The surface covered by this nanobody was a patch of loops and adjoining helices on a type IV restriction endonuclease Mrr domain-containing protein from Alphaproteobacteria. Structures and outcomes alike were computed rather than measured, so each gain or loss reflects how a model judged that variant's predicted interface.

Target sequence: MSGFGSGFGPGFGPGFQRGDEAPPALLLQSLVTAGSHVSEGARIVAVTVPWLAIVGEIARDPDFLFHFAEAPRKFEEFIAGAYEEAGYEVVLTPQSGDRGRDVIASKDGFGSVRILDQVKAYSPGRLVGHDELRAMLGVLAGDQNASKAVITTTSAFRPGVLTSPEFTKFMPYRMELKDGPALLTWLAELRKPKAPQ

Starting nanobody: DVQLVESGGGLVQPGGSLRLSCVASGFTFSNYWMGWVRQAPGKGLEWVSEIDSSTGTDYADSVKGRFAISRDNAKNTLYLQMNRLKPEDTAVYYCARGEFHTDTPNYAGQGTQVTVSS

The two are predicted to dock like this:
């Protein structure tokens, strides 16, 4: 069992104050550029200048992530942009009608990959729990082409889901959980210049 | 400075009840999930219960149905109602603040002793 008092959890903690001003203007703008529409939604072809500015704001102040709780659809756009920047082919599903998958990210080729990401733009300290993970396993089971289910949140996961064999037996290859600190790490990796070939 | 101060422990007979309180200061209480852990004599730490910043709660199997966690964000206070206490509930109980990326909280109080015996 993990010991109490290790004293060395992540340095990231919510400094966000509830009752802050209205969402920043960046969250009122389109964060991605859509191209063609396909059966599952809009194909994303690029990120926008506001998307890049938000990444800069998050690097300066990680608590910026919690503003997405006031604009959950913008968090879906933001995560779609992150997959686009990571080199995936991205479909952003419609806001209404498909609650099991917000972002579909795929790569063609040998061992083709299809990732289904459900995003949760939660206020600080609100935890993603068992019901959300069970629902996502159902989505994964219902999509024969899916390689992996991902749940991405601005906040955190209930500790019980992180240790439960019900879920851990699917991790990390069939199910992945991305909390606020994991998202920050990913965004930092996306900002690095790519090494020349 | 983050401070967590537990109170409400004591000596109680089996079948009895106690209510633990934990007053928090030095941080925005409503932004954090909170929990109770306990340490029986000669044993490691055991998670007892947690409550998120909304309405979500969870309990260890050994206390489920007997213990109830709650919080009052206006008073920066976490509670643990302990009913039908058993000798195996004897422990020092710590209030803990949840953190991202860890099932081991970084901050806890000095604890309050609960002793269940005849």

Residues are numbered sequentially along each chain, without an antibody scheme. Each trial was compared with the best design so far, called the parent sequence.

Trial 1 combined D52L and F100L, and the modelled interface deteriorated sharply. Binder Asp52 had formed a salt bridge with target Arg158 and a hydrogen bond to the backbone of Leu127, neither of which a leucine side chain can make. Binder Phe100 had rested against target Phe12, Pro14 and Pro181, among others. The variant could not be placed reliably, and neither change could be blamed alone.

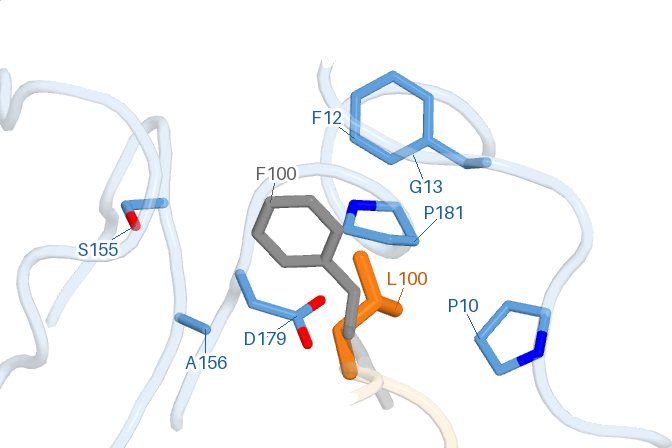
F100L, laid onto the parent's pose near target Phe12, Ala156 and Pro181, with the old side chain gray, the new one orange and target residues blue. Each close-up shows one of several predicted models, with close polar atoms joined by dashes; the discussion ignores those that don't recur across predictions.

In trial 2, S54V and D58P brought a large deterioration. Binder Ser54 had lain against target Arg126, and binder Asp58 against target Arg158. No dependable pose emerged, though valine may have crowded the first site, or proline strained the backbone at the second.

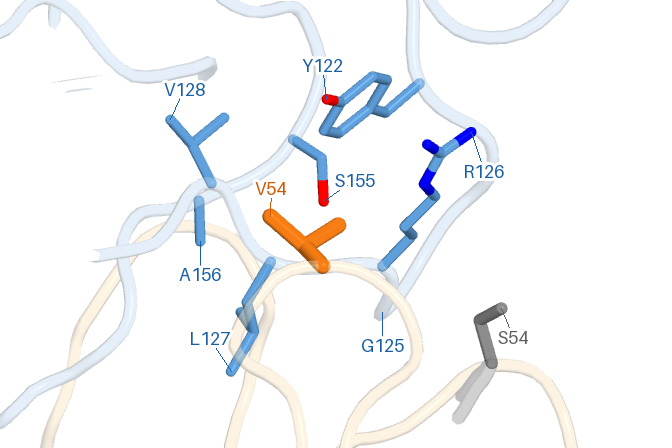
S54V, laid onto the parent's pose near target Gly125, Arg126 and Leu127.

With E50D and D103G in trial 3, the modelled interface improved. The shorter Asp50 kept the salt bridge to target Arg158 and the contact with Pro159. Binder Gly103 grazed the target around Phe157, where aspartate had made no lasting contact. The nanobody shifted, setting its Trp47 against target Pro159 and adding hydrogen bonds from its Gly56 backbone to Arg158 and its Asp58 to His130. Binder Asn31 and Tyr32 gave up contacts in exchange. Both changes entered the parent sequence.

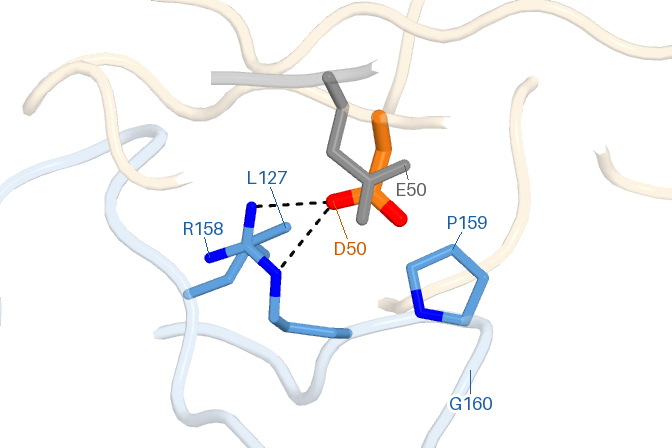
E50D beside target Leu127, Arg158 and Pro159.

Trial 4 introduced D50G and I51L, and the modelled interface deteriorated severely, leaving the pose uncertain. Glycine removed an acid paired with target Arg158, which binder Ile51 had only brushed. The lost charge was therefore the likelier cause.

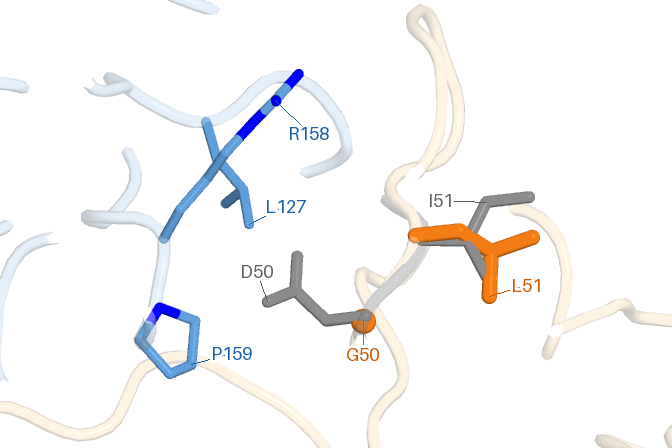
D50G and I51L near target Leu127, Arg158 and Pro159.

D52Q and F100I, in trial 5, caused a steep deterioration, with no trustworthy pose. Glutamine can form hydrogen bonds but lacks the charge that binder Asp52 offered target Arg158. Isoleucine might also have fitted poorly where binder Phe100 now met target Phe66 and Pro124.

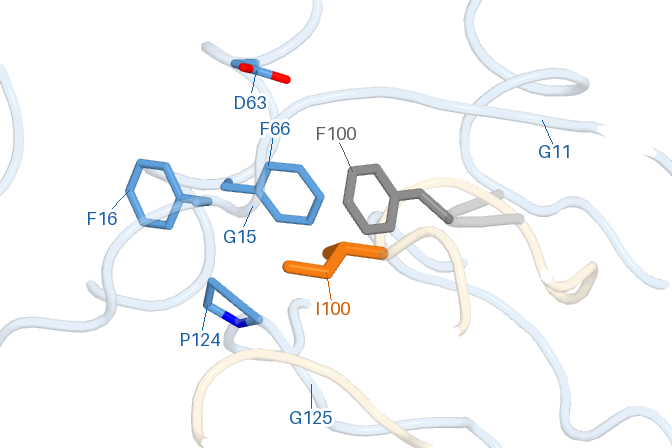
F100I near target Asp63, Phe66 and Pro124.

Trial 6 paired S53I with H101W, and the modelled interface deteriorated. The hydroxyl of binder Ser53 had bonded to the target backbone at Pro124, Gly125 and Arg126. Isoleucine still lay against this loop but kept only the bond between backbones. Binder Trp101 found no steady partner, whereas histidine had touched target Phe66, Gly180 and Pro181 and bonded to the Thr154 backbone.

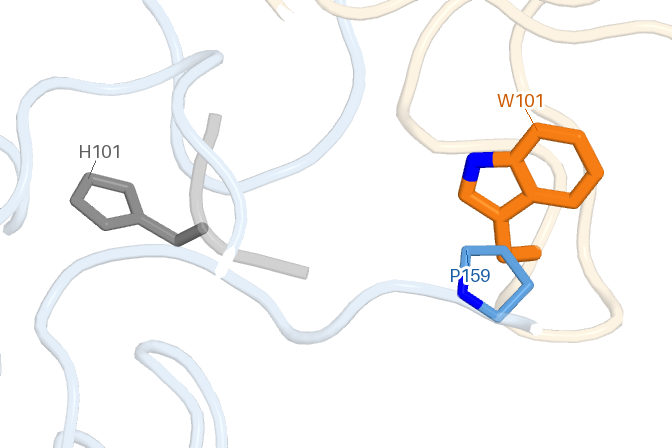
H101W near target Pro159, with the old binder laid onto the new pose.

After D50Q and T102I in trial 7, the modelled interface deteriorated greatly. Binder Thr102 had leaned on target Pro181, and binder Asp50 had paired with target Arg158. Neutralizing that acid was a plausible cause, although there was no reliable pose to inspect.

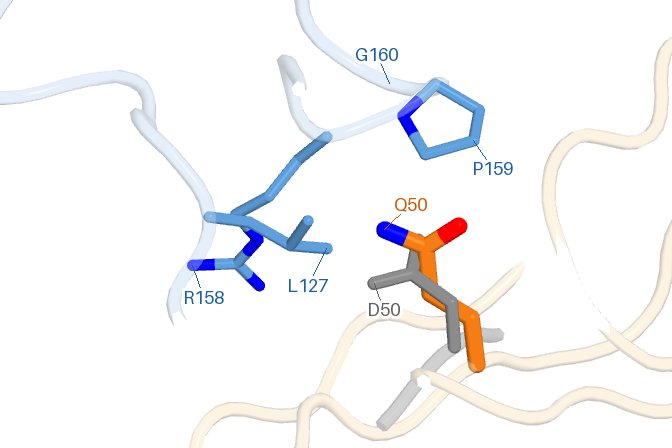
D50Q beside target Arg158, Pro159 and Gly160.

Trial 8, S54A with F100E, improved the modelled interface, and both changes were carried forward. Binder Ala54 met target Arg126 as serine had, suggesting that the hydroxyl was dispensable. Binder Glu100 stayed against target Phe66 but lost Pro124, which binder Asn31 picked up. The glutamate also put a negative charge near target Asp63, so the contacts did not readily explain the gain.

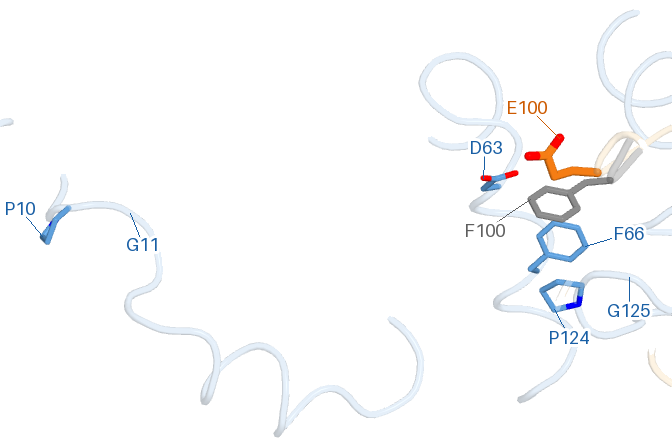
F100E near target Asp63, Phe66 and Pro124.

Trial 9 made the single change E100L, and the modelled interface improved. Leucine reached both Phe66 and Pro124 of the target, and as the pose adjusted, binder Asp52 added packing against target Arg158. A neutral, hydrophobic side chain probably suited the two rings while relieving repulsion from target Asp63. Leu100 joined the parent sequence.

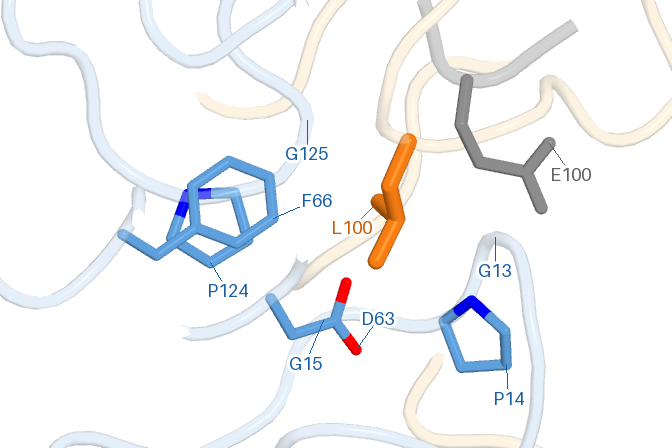
E100L beside target Asp63, Phe66 and Pro124.

N106G, in trial 10, left the modelled interface essentially unchanged. Neither residue at binder position 106 engaged the target consistently. A contact appeared between binder His101 and target Gly180 without evident benefit, and the parent sequence kept Asn106.

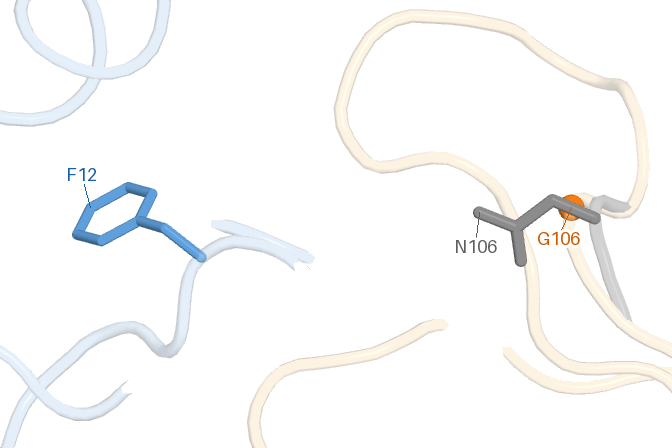
N106G with target Phe12.

Trial 11 combined N31V and D50G, and the modelled interface deteriorated markedly. Binder Val31 preserved the backbone hydrogen bond to target Gly125, but Gly50 lost its hold on target Arg158 and Pro159. In the shifted pose, the hydrogen bonds from binder Gly56 and Asp58 disappeared, although the backbone of its Thr57 gained one to Arg158. The losses pointed toward position 50.

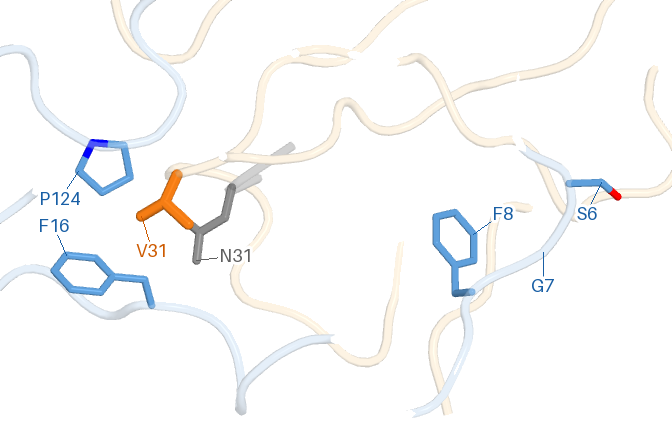
N31V near target Phe8, Phe16 and Pro124.

In trial 12, I51Y alone produced a large deterioration, and the nanobody had no convincing placement. The faint contact between binder Ile51 and target Arg158 could hardly account for this. This position usually faces the nanobody's core, so a bulky tyrosine may have displaced the flanking Asp50 and Asp52.

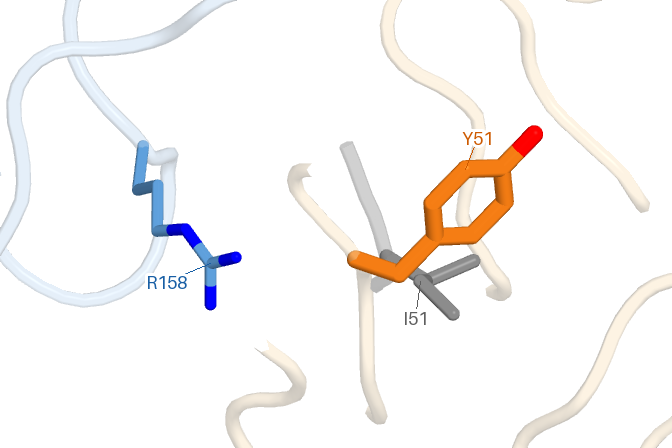
I51Y near target Arg158.

With S53I and L100V in trial 13, the modelled interface deteriorated. Binder position 53 again lost its side-chain hydrogen bonds to the target loop, while the shorter Val100 reached target Pro124 but not Phe66. The pose moved, and binder Asn31 lost its backbone bond to target Gly125. Either change could have contributed.

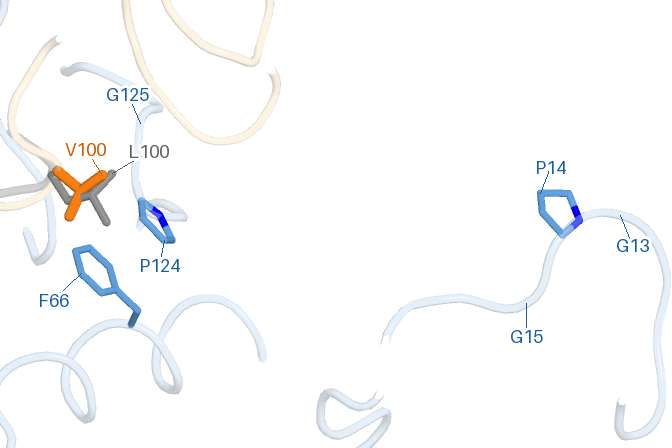
L100V beside target Phe66 and Pro124.

Trial 14 introduced D50E and L100Y, and the modelled interface deteriorated sharply. Binder Glu50 retained the salt bridge to target Arg158, yet binder Trp47 left target Pro159 and Gly160, and binder Asp58 lost its bond to His130. Tyr100 met target Phe8 instead of Phe66 and Pro124. The longer acid, the larger ring or both may have unseated the binder.

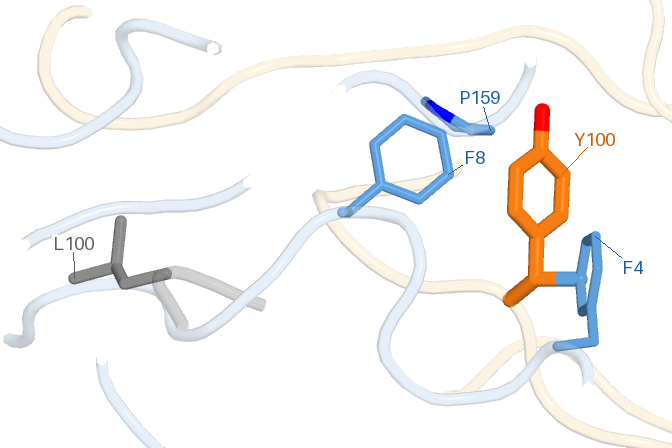
L100Y near target Phe4, Phe8 and Pro159, with the old binder laid onto the new pose.

L100G, in trial 15, led to a severe deterioration. Glycine only skimmed target Phe66 and Pro124, and the nanobody shifted, losing the bond from its Ser53 to the Pro124 backbone and the contact of its Thr102 with target Pro181. As a lone change, it suggested that leucine's bulk helped hold the wider interface in position.

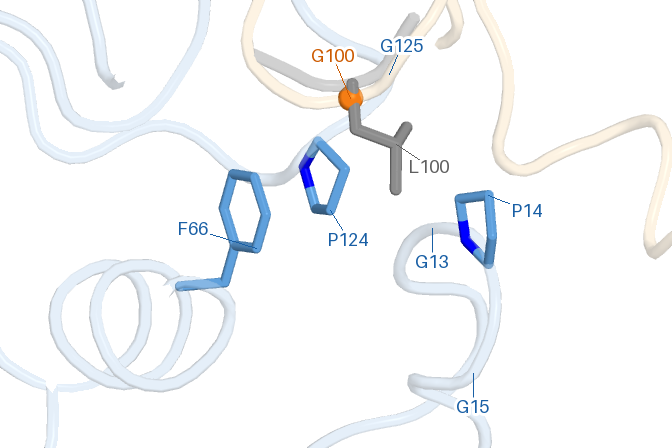
L100G beside target Phe66 and Pro124.

Trial 16 paired N31V with P105F, and the modelled interface improved. Binder Val31 traded the backbone bond to target Gly125 for packing against Phe16 and Pro124, a nonpolar surface that plausibly suited valine. Binder Trp33 gained target Gly125, while His101 let go of target Leu65 and Thr154. Binder Phe105, like the proline, made no persistent contact but could have reshaped its loop. Both changes were kept, with their shares unresolved.

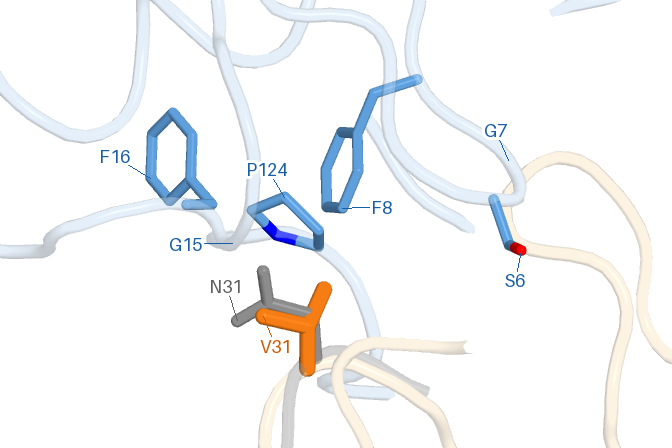
N31V near target Gly15, Phe16 and Pro124.

Following D50Q and H101K in trial 17, the modelled interface deteriorated greatly, with no credible pose. Binder His101 had nestled against target Pro62, Phe66 and Pro181 and bonded to Asp63. Lysine might have complemented that acid, but it lacked the flat ring, and glutamine again removed a charged partner of target Arg158.

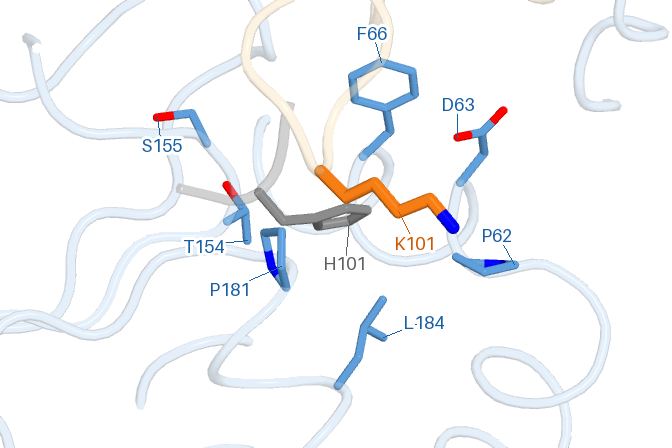
H101K among target Pro62, Asp63, Phe66 and Pro181.

The best design overall came from trial 16, with a modelled interface greatly improved over the start and a confidently predicted pose. It carried N31V, E50D, S54A, F100L, D103G and P105F.

Final nanobody: DVQLVESGGGLVQPGGSLRLSCVASGFTFSVYWMGWVRQAPGKGLEWVSDIDSATGTDYADSVKGRFAISRDNAKNTLYLQMNRLKPEDTAVYYCARGELHTGTFNYAGQGTQVTVSS

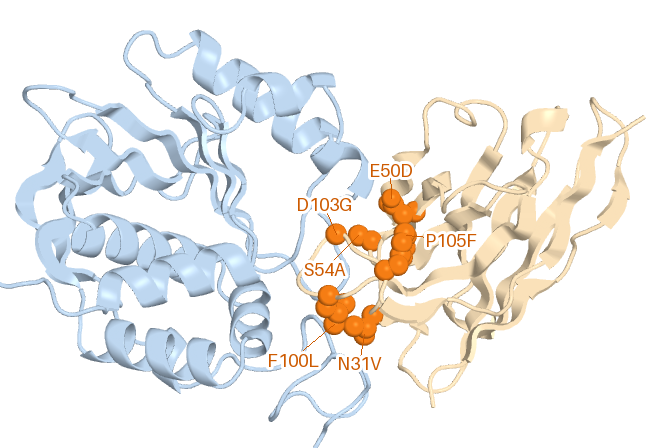
The whole final complex, with the target pale blue, the binder pale orange and side chains that differ from the start as orange spheres.

Against this target, the predictions favored acids at binder positions 50 and 52, both paired with target Arg158 and both aspartate in the best design. Around them, binder Trp33 and Trp47 covered target Pro159, and Asp58 bonded to target His130. The target loop from Pro124 to Arg126 suited small binder residues, with serine at 53 to bond to its backbone and alanine at 54. Leucine at binder position 100 spanned target Phe66 and Pro124 and outranked both glutamate and glycine in direct comparisons. Binder His101 supplied a ring and a hydrogen bond beside target Asp63, and Val31 added nonpolar contact with target Phe16.

The predictions disfavored tyrosine at binder position 51 and glycine at 100. On the less certain evidence of paired changes, they also argued against removing either acid at 50 or 52, placing branched hydrophobic residues at 53 or 54 or proline at 58, and replacing His101.